Shaping a nanobody against a rhodanese-like domain

A helical leucine, with small alanines beside it and charged residues nearby, marks the site considered here. It belongs to thiosulfate sulfurtransferase/rhodanese-like domain-containing protein 1, isoform X1, from Galeopterus variegatus, and the binder is a nanobody. All structures and binding effects below are computed, and only experiments could confirm them.

Target sequence, possibly a single domain: MAAVPPVPLPLKALVPPPSAPTVSLPELRSLLASGRARLFDVRSREEAAAGTIPGALNIPVSELESALQMEPAAFKALYSAEKPEPEDENLVFFCQMGKRGFQATQLAQGLGYTGARNYTGAYREWFEKEG

Starting nanobody: QVQLQESGGGLVQAGGSLRLSCAKSGRLDNVALDGWFRQAPGKEREFVAAIIYFYNMLNYADSVKGRFTILRDKGMNTAYLQMNSLEPEDTAVYYCAAIPYDEGTPRFYIFWGQGTQVTVSS

Predicted complex (target, then binder):
């Protein structure tokens, strides 16, 4: 009896992709209207100063890891906002086009912020549809 | 290595004033924040006042707004906290701190002073 050849698993299936839960613009609107989301603009300080989503806290993606690991008093001093708790839900990250927001979401989740989500439409979509 | 040293603490009656000083020995090339924090017995360290260099702004805890003023002497590499209208609830160990910023490798590393006691009697 001939042995059944093994079906090769795709290499991608052997290393699961990082998780990056998303939020759409309609869901984001609902979360903001209900006060259920905290919004983080991970673009540069210059980009955020030129305009951002109302209520967003700007933390450039390059410093996000250090910001989420600093003690709460220092975070409040630097960003004028309460540091998010790891158990907080709907911590929504966005950037200009989506890439840095995806990176920020993965980073926050890796630090134990399991409620981190990526607004994939990003500031470009917000500006086009809400601005 | 940067070291921070507070001075100017002490005992003062309610309604009185104190000025704290924070001298830095050593040099920080880039600074994101110079600030003051405090810790009362049995409580967590809390933010009091800061200069945030990214935004060229001052930040104060709500409990001290209008009473405390943060000041800096660039020539002496010294920061100050002017504390007016002191209340017994301001009793704490006060710490100065500096957070450097390295654009090439952004890391928020906090240098803490050793603390100075402020005691406000009723």
């Amino acid at each position: 009896m001939a042995a059944v050849p093994p079906v090769p698993l795709p290499l991608k299936a052997l290393v699961p992709p990082p998780s990056a839960p998303t939020v759409s613009l309609p869901e984001l609107r609902s979360l903001l209207a209900s006060g259920r989301a905290r919004l983080f603009d991970v673009r540069s300080r210059e980009e955020a100063a030129a305009g951002t989503i109302p209520g967003a806290l700007n933390i450039p993606v390059s410093e996000l890891e250090s910001a989420l690991q600093m003690e709460p008093a220092a975070f409040k001093a630097l960003y004028s906002a309460e540091k998010p708790e790891p158990e907080d839900e709907n911590l929504v990250f966005f950037c200009q086009m989506g890439k840095r927001g995806f990176q920020a979401t993965q980073l926050a989740q890796g630090l134990g912020y399991t409620g981190a989500r990526n607004y994939t439409g990003a500031y470009r979509e917000w500006f086009e549809k809400e601005g | 290595q940067v070291q921070l040293q507070e001075s100017g603490g002490g005992l003062v009656q309610a309604g009185g004033s104190l000025r704290l000083s924070c001298a830095k020995s050593g040099r920080l090339d880039n600074v994101a924040l110079d600030g003051w924090f405090r810790q009362a017995p049995g409580k967590e360290r809390e933010f009091v006042a800061a200069i945030i260099y990214f935004y060229n702004m001052l930040n104060y805890a709500d409990s001290v707004k209008g009473r405390f003023t943060i000041l800096r002497d660039k020539g002496m590499n010294t920061a100050y906290l002017q504390m007016n209208s002191l209340e017994p609830e301001d009793t704490a160990v006060y710490y100065c701190a500096a957070i450097p910023y390295d654009e090439g490798t952004p890391r928020f590393y906090i240098f803490w002073g050793q603390g100075t006691q402020v005691t406000v009697s009723s």

Numbering runs sequentially along each chain rather than by an antibody scheme. The leucine is target L78, approached by all three of the binder's CDR loops. Binder framework residues F37 and F47 cover target A73 and A77, and binder R45 forms a salt bridge with target E71. The target has an R45 of its own. Every swap is made in the working design, the best binder so far.

The F108I variant's predicted grip on the target is far looser than the starting design's. Binder F108, in CDR3, lies against target E63, S66, M70 and L78, and with isoleucine the complex cannot be modelled reliably. A short, branched chain probably cannot span that surface as a flat ring does.

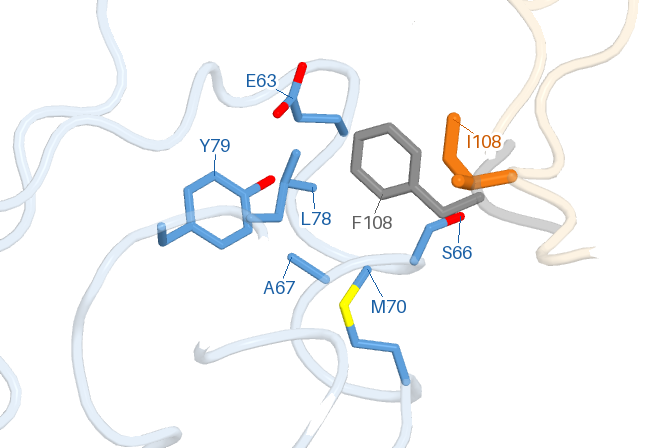
F108I is laid onto the earlier pose near target E63, S66, M70 and L78, with the old side chain gray, the new one orange and target residues blue. Here and below, any dashes link polar atoms that lie close in one sampled model; the text counts only contacts that most of the models share.

Modelling says F108M greatly weakens the interface, leaving the binder's position uncertain. Methionine is long and hydrophobic but flexible, which suggests that greasiness alone cannot replace the rigid ring against target M70 and L78.

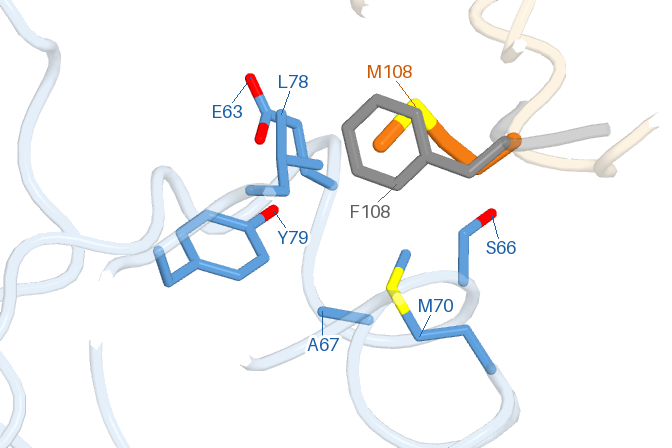
F108M is shown with target E63, S66, M70 and L78.

Against the working design, F108H likely loses heavily on binding, and no dependable arrangement emerges. Histidine keeps a flat ring, but a smaller, more polar one that may suit target M70 and L78 poorly.

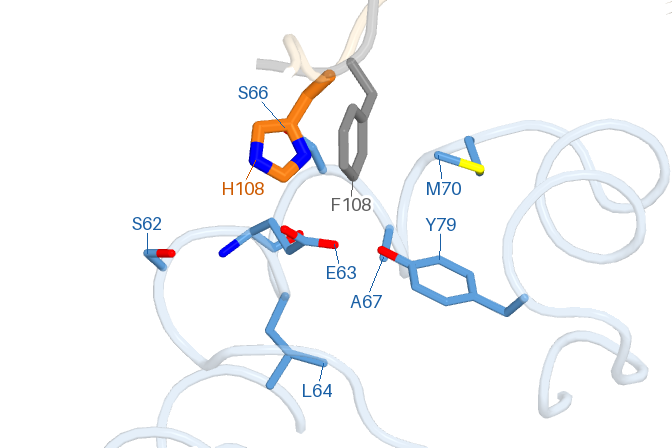
F108H is laid onto the earlier pose near target E63, S66 and M70.

The Y101W variant is predicted to bind far worse. Binder Y101, in CDR3, only grazes target R45 and E63, yet tryptophan leaves the docking unresolved. Such light contact does not explain so large a loss.

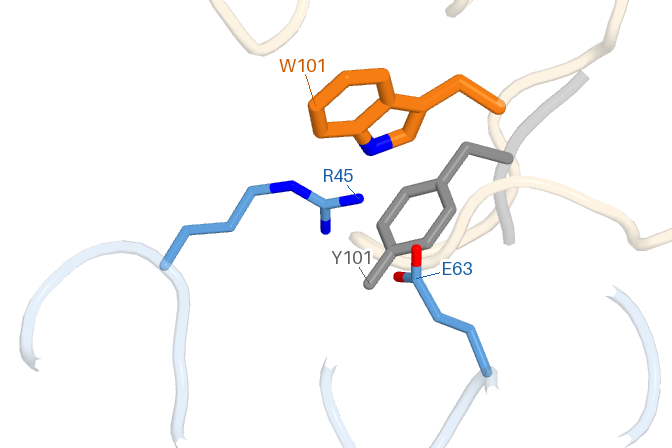
Y101W is laid onto the earlier pose beside target R45 and E63.

With F54Y in place, the binder is expected to bind far worse and finds no convincing fit. Binder F54, in CDR2, rests on target R45 and L78. Tyrosine adds only a hydroxyl, so the space may not tolerate extra length or polarity.

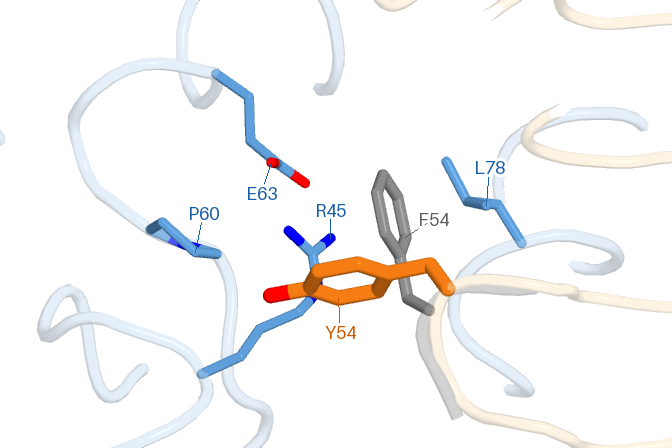
F54Y is laid onto the earlier pose near target R45, P60, E63 and L78.

For R107Y, the computed change in binding is a large decrease, with no trustworthy complex. Binder R107, in CDR3, merely brushes target S66. The contacts offer little explanation, though the swap trades a flexible, positive chain for a neutral ring.

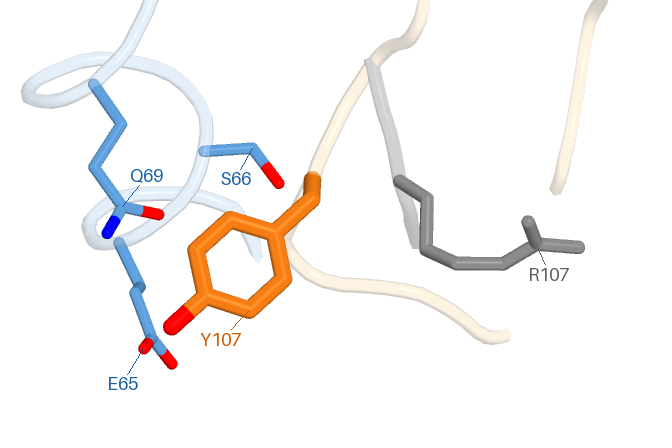
R107Y is laid onto the earlier pose beside target E65, S66 and Q69.

The L33V/I99F variant's modelled grip is far looser, and its placement is unclear. Binder L33, in CDR1, meets target A77 and L78, while I99, in CDR3, skims target A74. Valine could fall short or phenylalanine could crowd the helix, but the two effects cannot be separated.

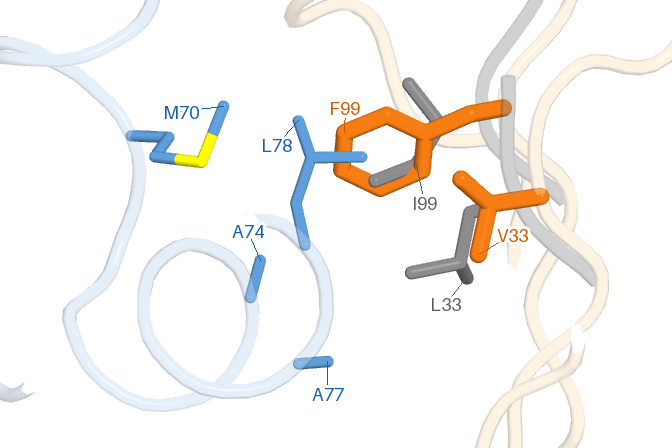
L33V/I99F is laid onto the earlier pose near target M70, A74, A77 and L78.

Modelling says F108G severely weakens the interface, again without a reliable fit. Glycine removes the side chain that bridges target E63, S66, M70 and L78, and may also loosen the loop. Together, the swaps here point to a need for a broad, nonpolar ring.

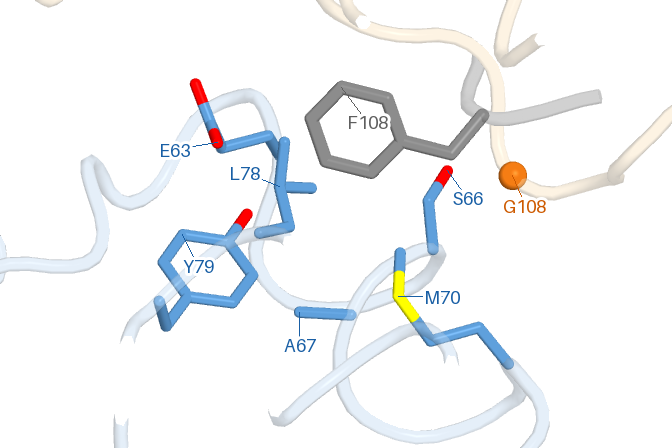
F108G is shown with target E63, S66, M70 and L78.

Against the working design, I52D likely loses badly on binding, with no credible docking. Binder I52, in CDR2, presses against target L78. Aspartate would put a charge against a hydrocarbon side chain, probably shedding water without gaining a polar partner.

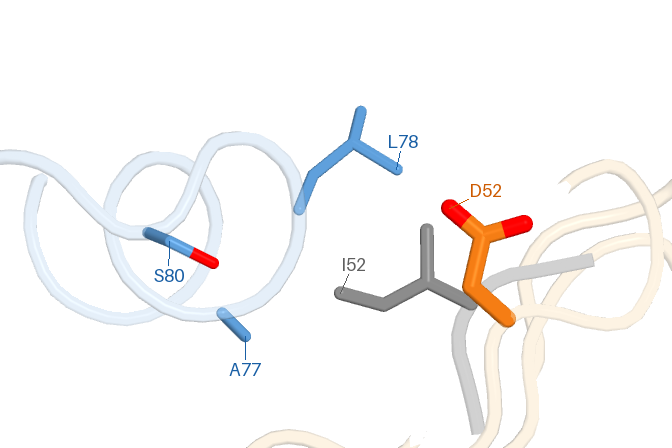
I52D is laid onto the earlier pose near target A77, L78 and S80.

The I52V/R107K variant is predicted to bind better and becomes the working design. Binder V52 still meets target L78, K107 still just brushes target S66, and binder Y55 gains a hydrogen bond to the backbone of target N58. Both swaps preserve chemical character while trimming bulk, which may let the loops settle differently. Neither can be credited alone.

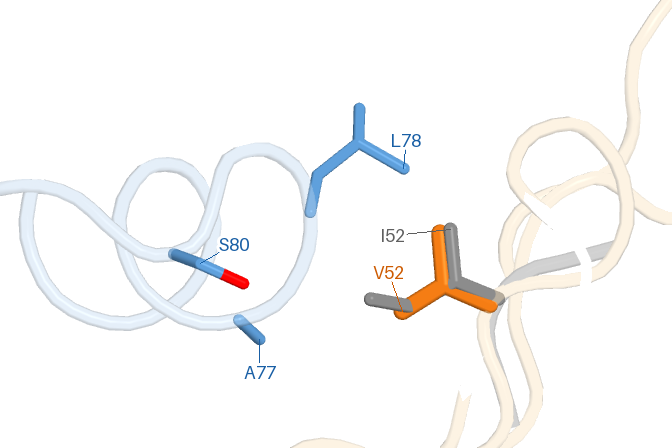
I52V is shown with target A77, L78 and S80.

With Y101W in place, this new working design is also expected to bind far worse. The tyrosine's contact with target R45 and E63 is still faint, and tryptophan again leaves the complex uncertain. The swaps at 52 and 107 apparently make the larger ring no more welcome.

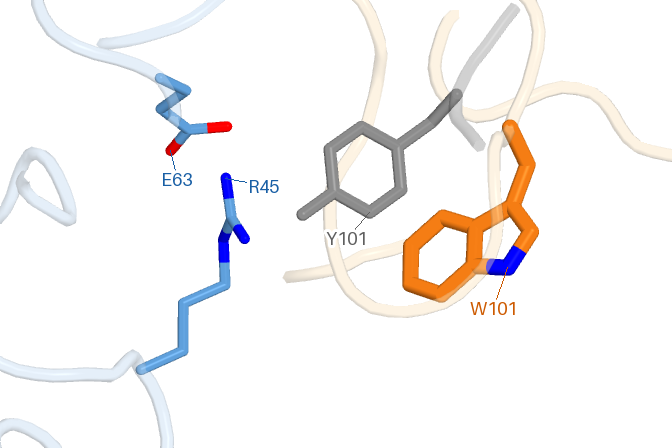
Y101W is laid onto the earlier pose next to target R45 and E63.

For Y55R, computed binding is about unchanged, and the swap is not kept. Binder Y55, in CDR2, leans on target R45 and hydrogen-bonds to the N58 backbone. Arginine instead lies along target Y79 and hydrogen-bonds to S80 and the backbones of L78 and Y79, while binder V52 loses touch with L78. The gains and losses seem to cancel, so new hydrogen bonds need not mean a better design.

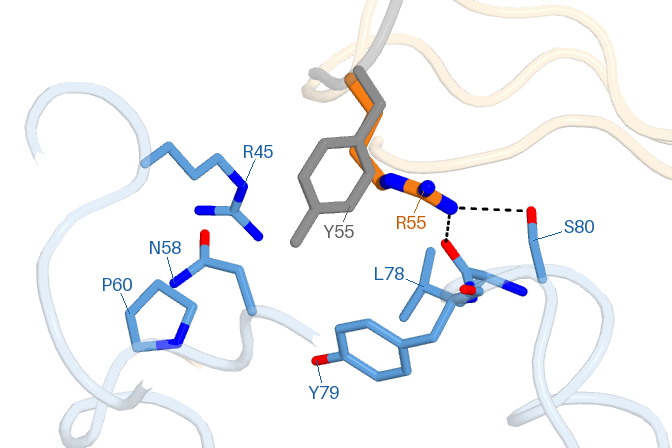
Y55R is shown with target R45, N58, L78, Y79 and S80.

The F54I variant's predicted grip is tighter, and the swap is carried forward. Isoleucine keeps the ring's contacts with target R45 and L78. Binder Y55 adds a further hydrogen bond to target N58, and binder Y101 forms one with target R45. A more compact hydrophobic group may let these neighbours approach, consistent with the poor showing of tyrosine at 54.

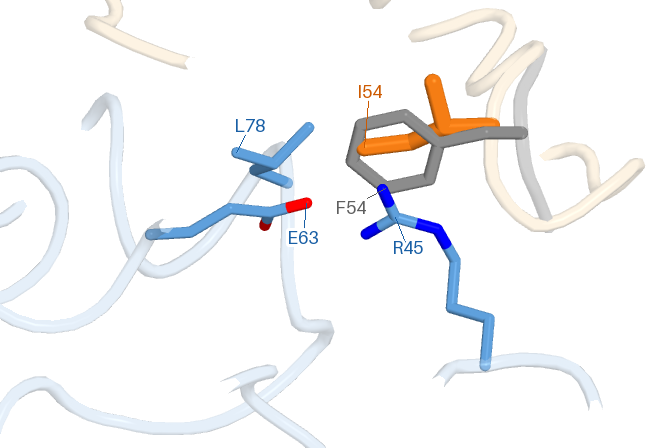
F54I is shown with target R45, E63 and L78.

Modelling says Y101W greatly weakens this interface too. Tryptophan gives up the tyrosine's hydrogen bond to target R45 and only grazes R45 and E63, while binder F47 loses a contact with target K76. Because the swap also fares badly in designs lacking that bond, the ring's size or shape probably matters as well.

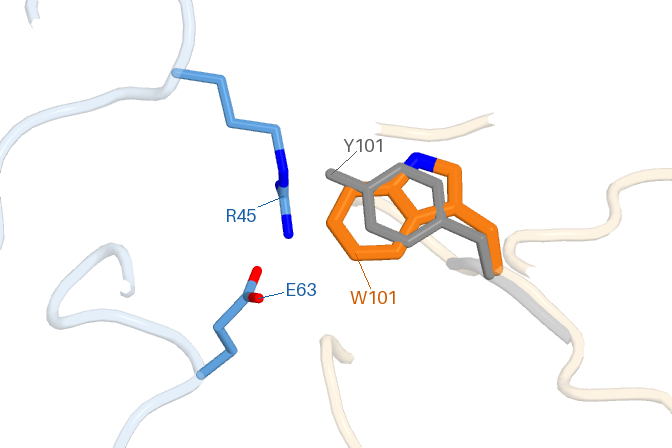
Y101W is shown with target R45 and E63.

Against the working design, I54V likely loses on binding. Valine still touches target R45 but no longer reaches L78. Binder F47 loses target K76, and binder Y101 loses its hydrogen bond to target R45. Position 54 seems to have an optimum size, with isoleucine reaching both partners without a ring's bulk.

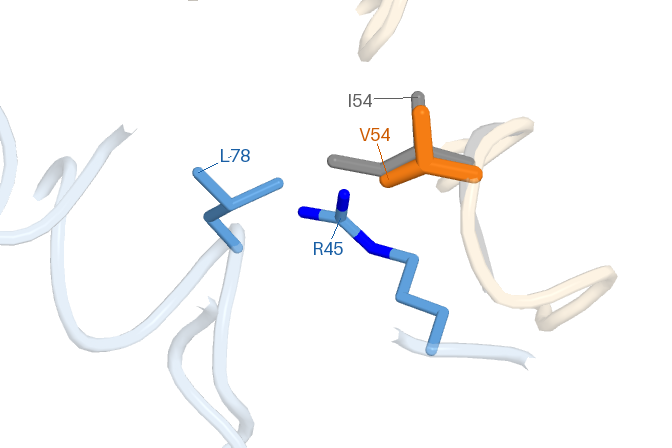
I54V is shown with target R45 and L78.

The Y55N variant is predicted to bind far worse. Binder Y55 now nestles against target R45 and Y79 and hydrogen-bonds to N58, whereas asparagine holds no lasting contact. The bond from binder Y101 to target R45 also disappears. Since arginine is tolerated in an earlier design, reach appears to matter more here than aromaticity.

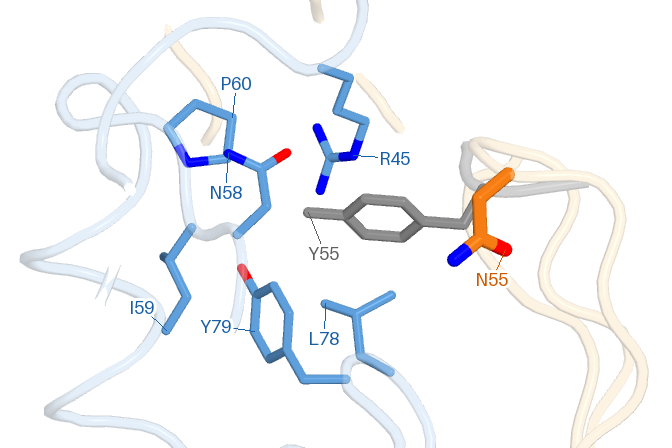
Y55N is shown with target R45, N58, L78 and Y79.

With V52P/F108M in place, the binder is expected to bind far worse, and its orientation is in doubt. Binder V52 touches target L78, and F108 covers its usual patch, with a backbone hydrogen bond to target S66. Proline may distort CDR2, but F108M is already damaging on its own, so proline's share is unknown.

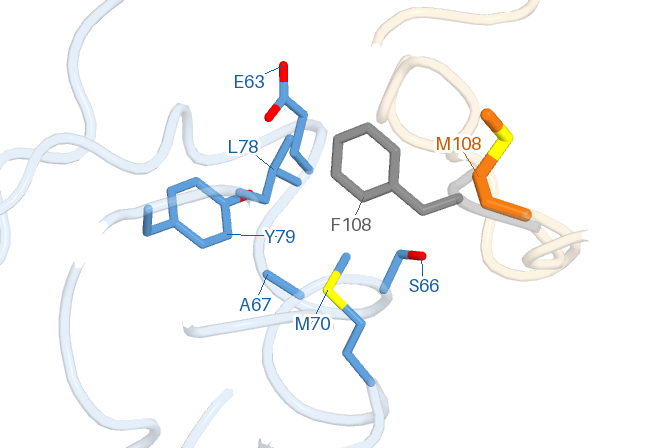
F108M is laid onto the earlier pose near target E63, S66, M70 and L78.

For P106L, the computed change in binding is an increase, and the swap is kept. In CDR3, binder P106 sits against target S62 and E63, whereas leucine only skims S62 and S66. Binder Y101 trades its hydrogen bond to target R45 for one to the S62 backbone and settles against E63. The benefit therefore looks indirect, as removing proline's constraint may let the loop reposition that tyrosine.

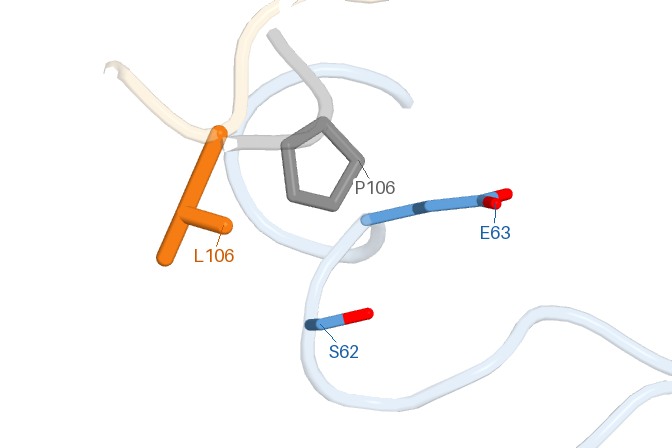
P106L is shown with target S62 and E63.

The best design overall carries I52V/F54I/P106L/R107K. It is predicted to bind far better than the starting nanobody, and its interface is modelled with confidence.

Final sequence: QVQLQESGGGLVQAGGSLRLSCAKSGRLDNVALDGWFRQAPGKEREFVAAIVYIYNMLNYADSVKGRFTILRDKGMNTAYLQMNSLEPEDTAVYYCAAIPYDEGTLKFYIFWGQGTQVTVSS

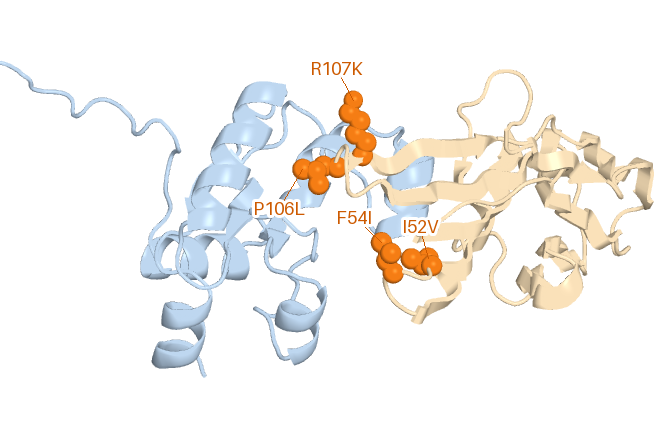
The final complex shows the target in pale blue, the binder in pale orange and the side chains that differ from the start as orange spheres.

The predictions favor a binder that surrounds target L78 with well-fitted hydrophobic side chains: leucine at 33, valine at 52, isoleucine at 54 and, especially, phenylalanine at 108. Around this core, they favor a long, hydrogen-bonding residue at 55 and tyrosine at 101, where it can reach target S62 and E63. Leucine is preferred to proline at 106, and 107 keeps a flexible, positive chain. Binder F37 and F47 over the alanines, the salt bridge from binder R45 to target E71, and hydrogen bonds from binder N59 to target S80 and the K76 and A77 backbones complete the interface, although no swap tests them.

The same predictions argue against replacing F108, placing aspartate at 52, using tyrosine or valine at 54, shortening 55 to asparagine, or introducing tryptophan at 101 or tyrosine at 107. On this surface, the modelled gains come with modest reshaping that lets neighbouring tyrosines find polar partners.